# A nanobody interface on a Pseudomonas NTF2 family protein

An aspartate on a strand, in the company of several aromatic side chains, distinguishes this site on a nuclear transport factor 2 family protein from Pseudomonas. In the starting nanobody, a CDR3 lysine pairs with it.

Target sequence: MKKPNPCPKAISRYVKGWTRRDAELLASAFSRKGIYVDSPHPMLDRKSLPAFLRNVSWRNFPDMTFDTLGIYGDGQRFTWEWVMHVTGSGVIAGSENKKIAVPGVDLLEMKGNKIRRAMTYFDRKALWDAVLS

Starting nanobody: QVQLVESGGGVVQAGGSLRLSCAASGSIPSDSPMAWYRQAPGNVRRLVAAINSDSSRTNYEDSVRGRFTISRDNAENTVSLQMNSLKPEDTAIYYCNVEELAIKTGVVIESWGQGTQVTVSS

Modelled complex:
Amino acid sequence: MKKPNPCPKAISRYVKGWTRRDAELLASAFSRKGIYVDSPHPMLDRKSLPAFLRNVSWRNFPDMTFDTLGIYGDGQRFTWEWVMHVTGSGVIAGSENKKIAVPGVDLLEMKGNKIRRAMTYFDRKALWDAVLS
Amino acid sequence: QVQLVESGGGVVQAGGSLRLSCAASGSIPSDSPMAWYRQAPGNVRRLVAAINSDSSRTNYEDSVRGRFTISRDNAENTVSLQMNSLKPEDTAIYYCNVEELAIKTGVVIESWGQGTQVTVSS
């Protein structure tokens, strides 16, 4: 079985930024006008993303991390397939102290060697089934 | 924005039964759980029961387990709470709830009804 080729540096920074909760590394993966979308939350631009992640996202889920199942793409568009791991918190009612694993994907659109748009999709049923386990 | 409207509250004698209903209007993600919470005077709002989108999983507060049953009708966009063997300590305002998560931003978006009063007299 052939190992995946090394991903573009921007995508590697993006994945490591999420996995290590490194806001500056993650932001460095985006082009100047790059955006992050995680519906239903409004889009976050490159400038606002680091503070939001540090002060909201990773405060709510301080052990958030990811296993990478694969990175696929054609040079302009990539998919990062992952399983997210978090410990539930009081933010999600009924989830406190539960170990939650949720599969999902990011769709990544490039501009040159930087990410122009990153969009997150995930298995919502797997999430809520784990919360109600 | 989801709008939630509770009904079925009222005054009942201890040992009696009530059935609460919650109608949802607007856009609910079809995979969202629905829940009932209650708030007694001077207390925080607490989860009573929750049900996932296909009704395959439920969760109940220990004090109501075996007495209360949550059910869901996705065709009518409703969630119900059958409350049997009611006790005075079940007296509270009961609220319907829908949660939605932006998974990596880690933000929970909650929709609440205005509540329906349940009063259990001895």

All structures here are computed, and each effect on binding reflects a calculated interface score rather than a measurement. Numbering runs sequentially along each chain and follows no antibody scheme. Each candidate is made from the current lead, the best design so far, and compared with it.

## The aromatic pocket and the helix face

The first candidate, K104S, is predicted to bind far worse than the start. Binder K104 forms the salt bridge to target D106, hydrogen-bonds to target T120 and lies against target W18, Y36, F66 and W82. Serine has neither the reach nor the charge to do the same, which probably explains the drop, although its modelled placement is too uncertain to describe new contacts.

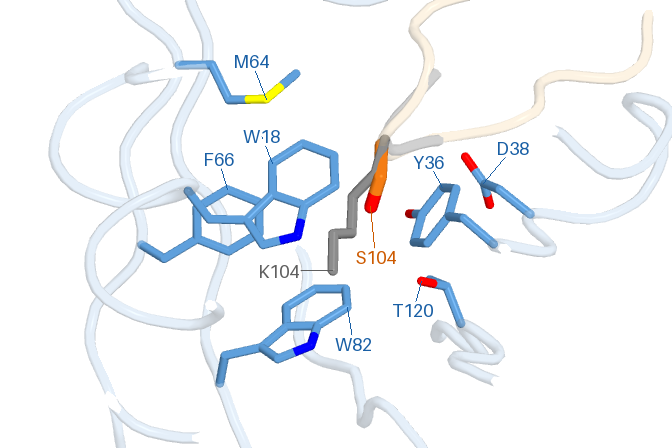
K104S, with the old side chain in gray, the new one in orange and target residues, including W18, F66, W82 and T120, in blue. These views use one predicted model apiece and draw its polar contacts as dashes; the text counts only contacts that most of the models share.

P33I, in CDR1, is inferior by the score. Proline rests on W128 of a target helix, and isoleucine touches both that residue and target L132. However, binder R57 loses its hydrogen bond to the backbone of target D129, so replacing the rigid proline may unsettle the neighboring loop.

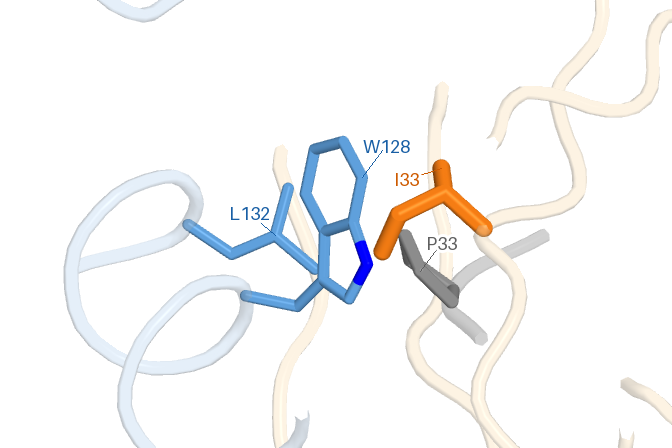
P33I beside target W128 and L132.

In CDR2, R57N is predicted to bind worse. Arginine lies along target D129 and L132. Asparagine still hydrogen-bonds to D129 and touches L132, but no longer packs against D129, and binder L101 loses contact with target W128. A short polar side chain may cover this surface less well.

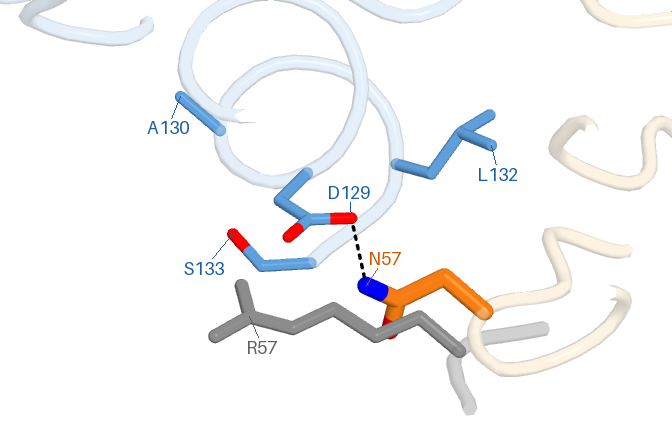
R57N with target D129, A130, L132 and S133.

## The hydrophobic patch and its neighbors

L101I is predicted to bind better and becomes the current lead. This CDR3 residue keeps its contacts with target I92, L127 and W128 and its backbone hydrogen bond to target R124, while adding target F122. Branching closer to the backbone seems to suit this nonpolar patch, even though binder K104 loses contact with target Y36.

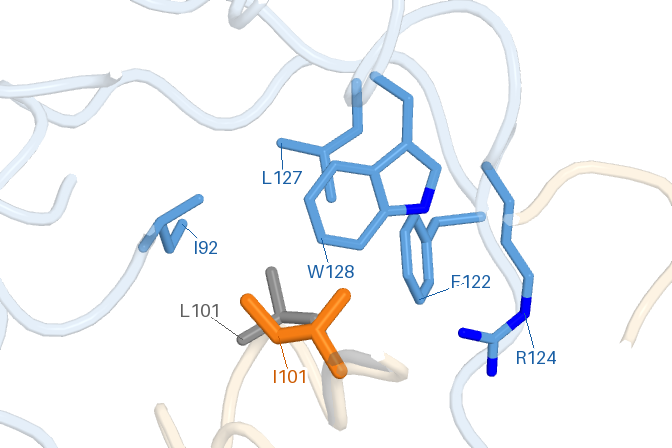
L101I among target I92, F122, R124, L127 and W128.

By the score, P33Y is inferior to the new lead. Like isoleucine at this position, tyrosine adds target L132 to the existing contact with W128. Two different larger residues now touch more of the target and fare worse, suggesting that proline's compact shape or backbone constraint matters.

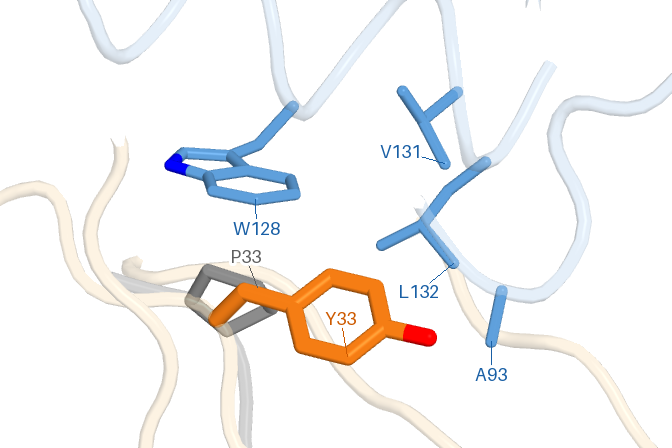
P33Y near target A93, W128, V131 and L132.

With I101W, the nanobody is predicted to bind worse. Tryptophan retains target I92, L127 and W128 but gives up F122 and the backbone hydrogen bond to R124. A new salt bridge from binder D31 to target R124 does not compensate. The indole is probably too bulky to sit as isoleucine does.

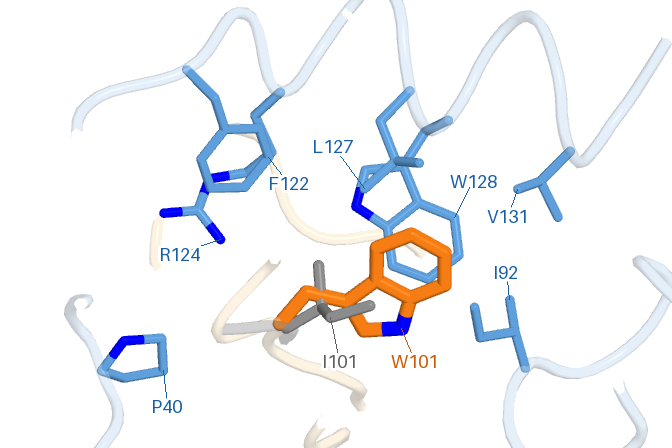
I101W with target residues including I92, F122, R124, L127 and W128.

The CDR2 change N52I is inferior by the score. Isoleucine keeps the contact with target L132 and adds W128, but cannot make asparagine's hydrogen bond to target D129. The losses spread: binder D54 loses its salt bridge to target K125, binder E100 its contact with target P40, and binder I101 its backbone bond to target R124. The asparagine may help align the binder along the helix.

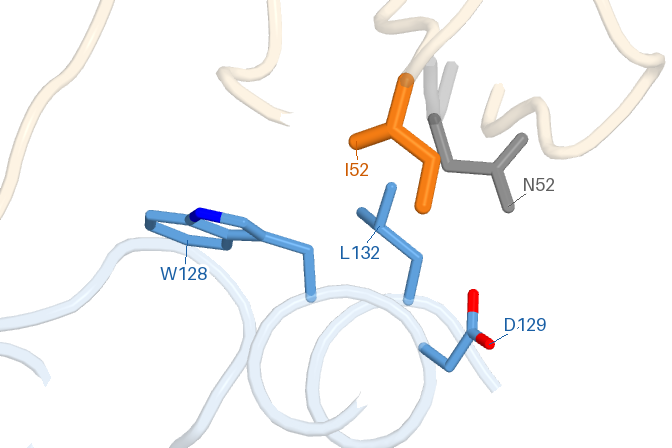
N52I next to target W128, D129 and L132.

## Along CDR3

E99Y is predicted to bind worse. Glutamate and tyrosine both lie against target W128, and the ring gains no further partner. The contacts do not explain the decline.

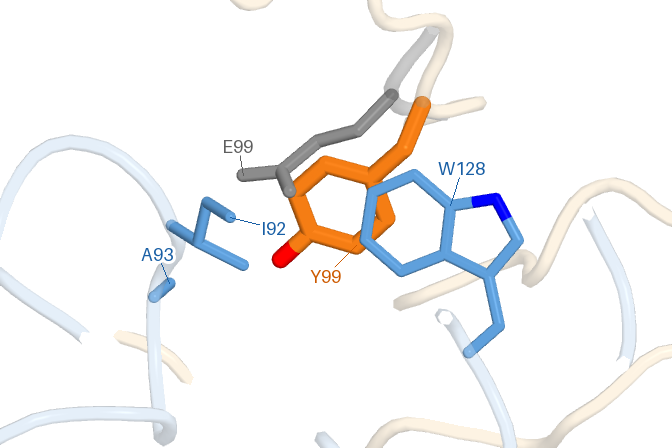
E99Y with target I92, A93 and W128.

G106D is far inferior by the score. The binder's glycine hydrogen-bonds through its backbone to target N60. Aspartate also bonds to N60 and presses against target S57, N60 and F61. Elsewhere, binder R57 reaches target S133 and binder K104 gains a backbone bond to target S57. These added contacts do not account for the result, but the loop may need glycine's flexibility or tolerate a confined charge poorly.

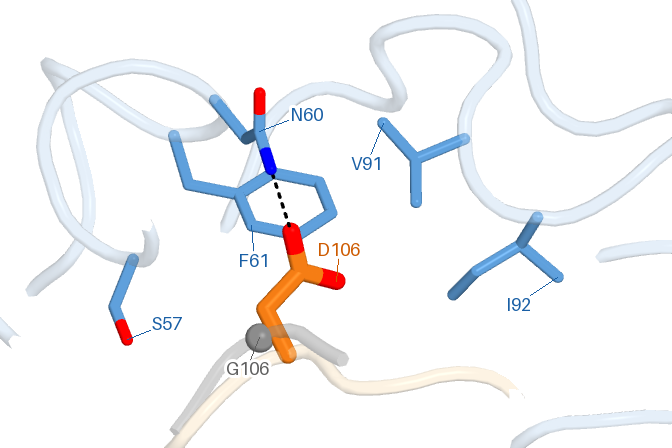
Binder change G106D beside target S57, N60, F61, V91 and I92.

The E100Y candidate is predicted to bind worse. Either side chain touches only target P40, so the contacts offer no clear cause. Removing a negative charge near target R124 is one possibility.

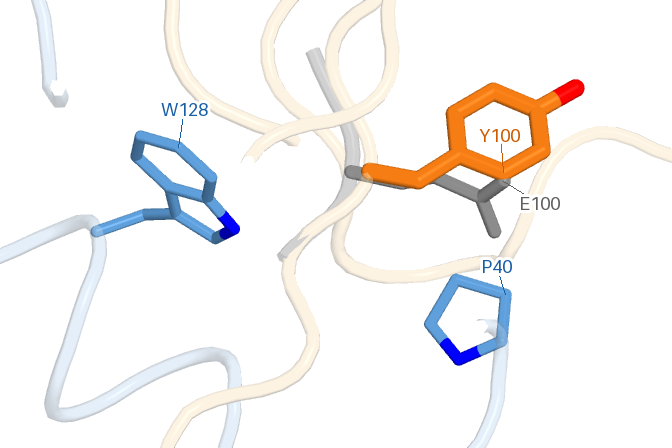
E100Y with target P40 and W128.

I101Y is predicted to bind far worse. Tyrosine keeps target I92 and L127 and reaches F61, but loses F122, W128 and the backbone bond to R124. Binder A102 parts from target H41 and binder I103 trades target L127 for V102, while binder K104 regains target Y36. As with tryptophan, a large ring appears to fit poorly, here disturbing the adjacent residues too.

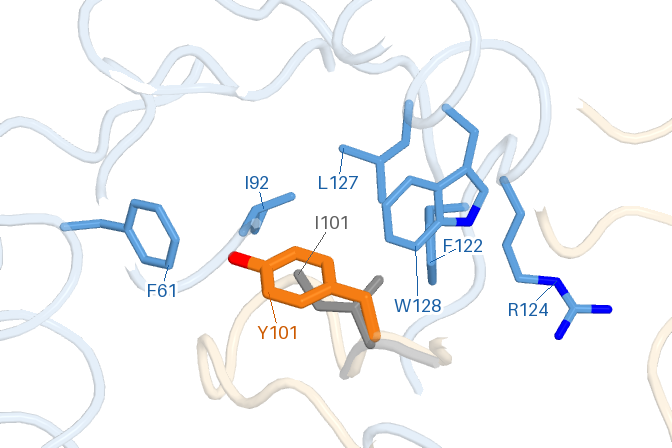
I101Y among target F61, I92, F122, R124, L127 and W128.

E110M is about level by the score and is not carried forward. Both side chains only graze target V91, which is consistent with the lack of effect. Binder D54 also comes close to the like-charged target D129, with no evident net cost.

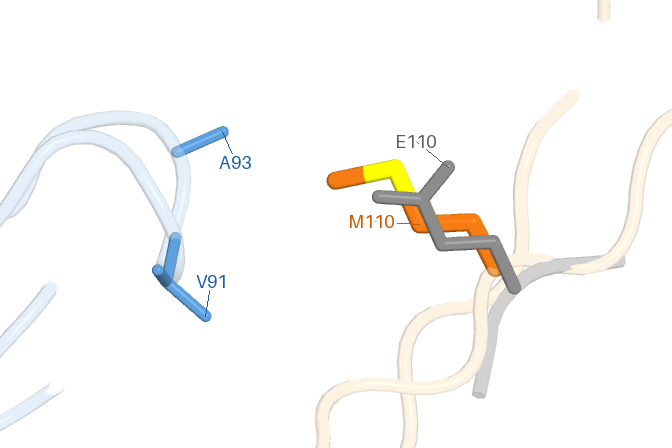
E110M near target V91 and A93.

## The target helix from R124 to L132

R57I is superior by the score and joins L101I in the current lead. Isoleucine gives up the hydrogen bond to the backbone of target D129 but stays packed against D129 and L132. Target L132 also gains a contact with binder P33 and a backbone hydrogen bond from binder N59. Taken with R57N, this suggests that compact nonpolar packing matters more here than a hydrogen bond.

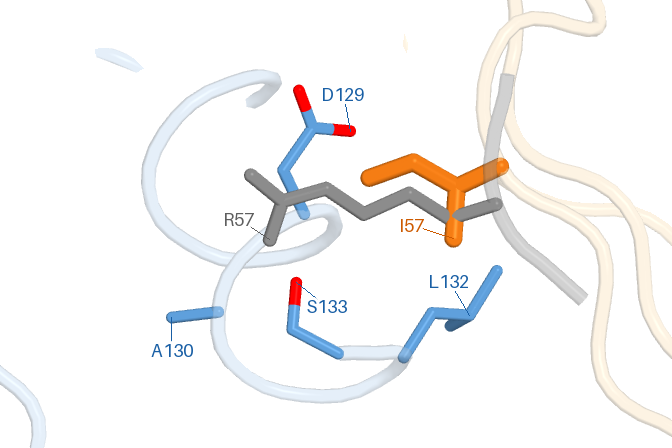
R57I with target D129, A130, L132 and S133.

E100D is predicted to bind better still and is carried forward. The shorter acid keeps the contact with target P40 and forms a salt bridge to target R124, while binder I101 loses its backbone bond to that arginine. A better placed charge apparently outweighs the lost bond, a reading that also fits the decline with uncharged tyrosine.

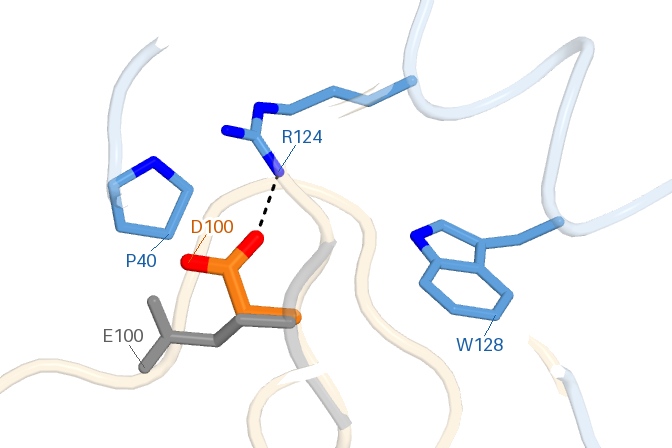
E100D beside target P40, R124 and W128.

S30Y, in CDR1, is predicted to bind about as well as the current lead, which keeps its serine. Despite its size, tyrosine makes only the same glancing contact with target R124.

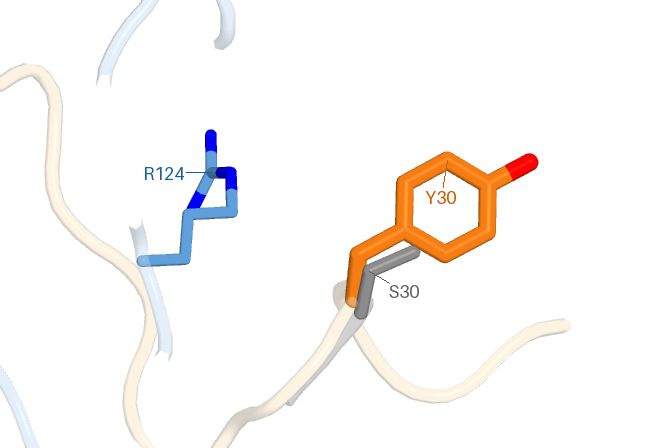
S30Y near target R124.

The score rates D54L inferior. Leucine still touches target K125 from CDR2, but the aspartate's salt bridge is gone. Nonpolar contact with this lysine seems a poor substitute for pairing its charge.

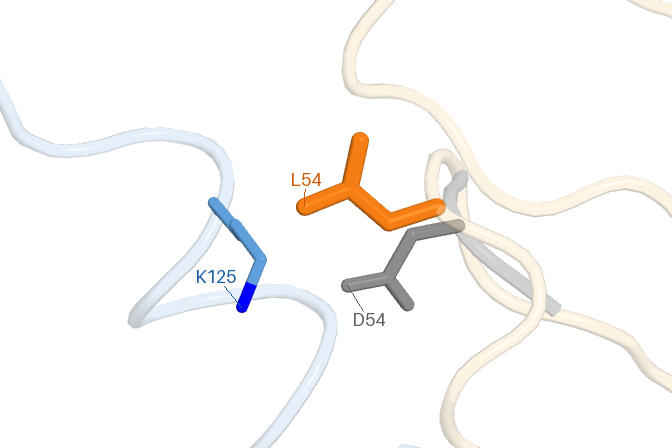
D54L beside target K125.

## The target loop at D38

T105S leaves predicted binding about the same, and threonine stays. Serine preserves this CDR3 residue's backbone hydrogen bonds to target D38 and S57, its side-chain bond to D38 and its contact with target F52. It loses packing against target Y36 and D38, so the hydroxyl and backbone probably contribute more than the methyl group.

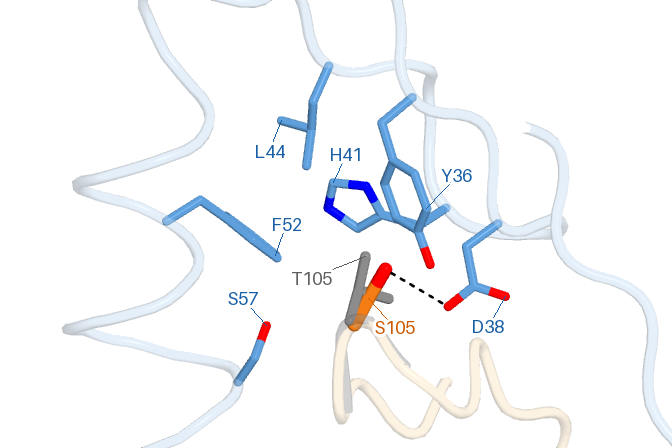
T105S among target Y36, D38, H41, L44, F52 and S57.

## The whole interface

The best design overall is R57I + E100D + L101I. It is predicted to bind far better than the start, and its interface is modelled with confidence.

Final nanobody: QVQLVESGGGVVQAGGSLRLSCAASGSIPSDSPMAWYRQAPGNVRRLVAAINSDSSITNYEDSVRGRFTISRDNAENTVSLQMNSLKPEDTAIYYCNVEDIAIKTGVVIESWGQGTQVTVSS

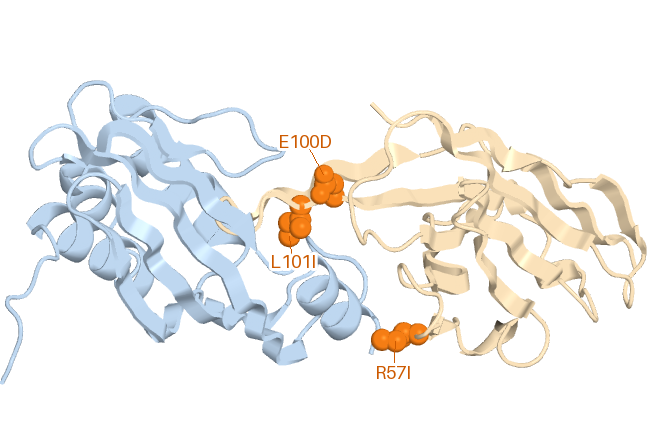
The final complex, with the target in pale blue, the binder in pale orange and side chains that differ from the start as orange spheres.

The predictions favor a binder whose CDR3 carries most of the interface. They favor lysine at binder position 104, reaching past aromatic residues to target D106, a small hydroxyl side chain at binder 105 and glycine at binder 106. Isoleucine at binder 101 suits the patch formed by target I92, F122, L127 and W128. Binder I103 also touches this patch and bonds through its backbone to target D38, though no candidate tests it.

Along the target helix, the preferred arrangement pairs binder D100 with target R124, binder D54 with target K125 and binder N52 with target D129. Compact nonpolar residues, binder P33 and I57, cover target L132. Binder positions 30 and 110 are peripheral and appear indifferent to the one change tried at each.

The predictions argue against aromatic rings at binder positions 33, 99, 100 and 101, against swapping the polar partners at 52 and 54 for hydrophobic residues, and especially against serine at 104, aspartate at 106 or tyrosine at 101. On this target, they favor matched shape and well placed charge over simply adding contacts.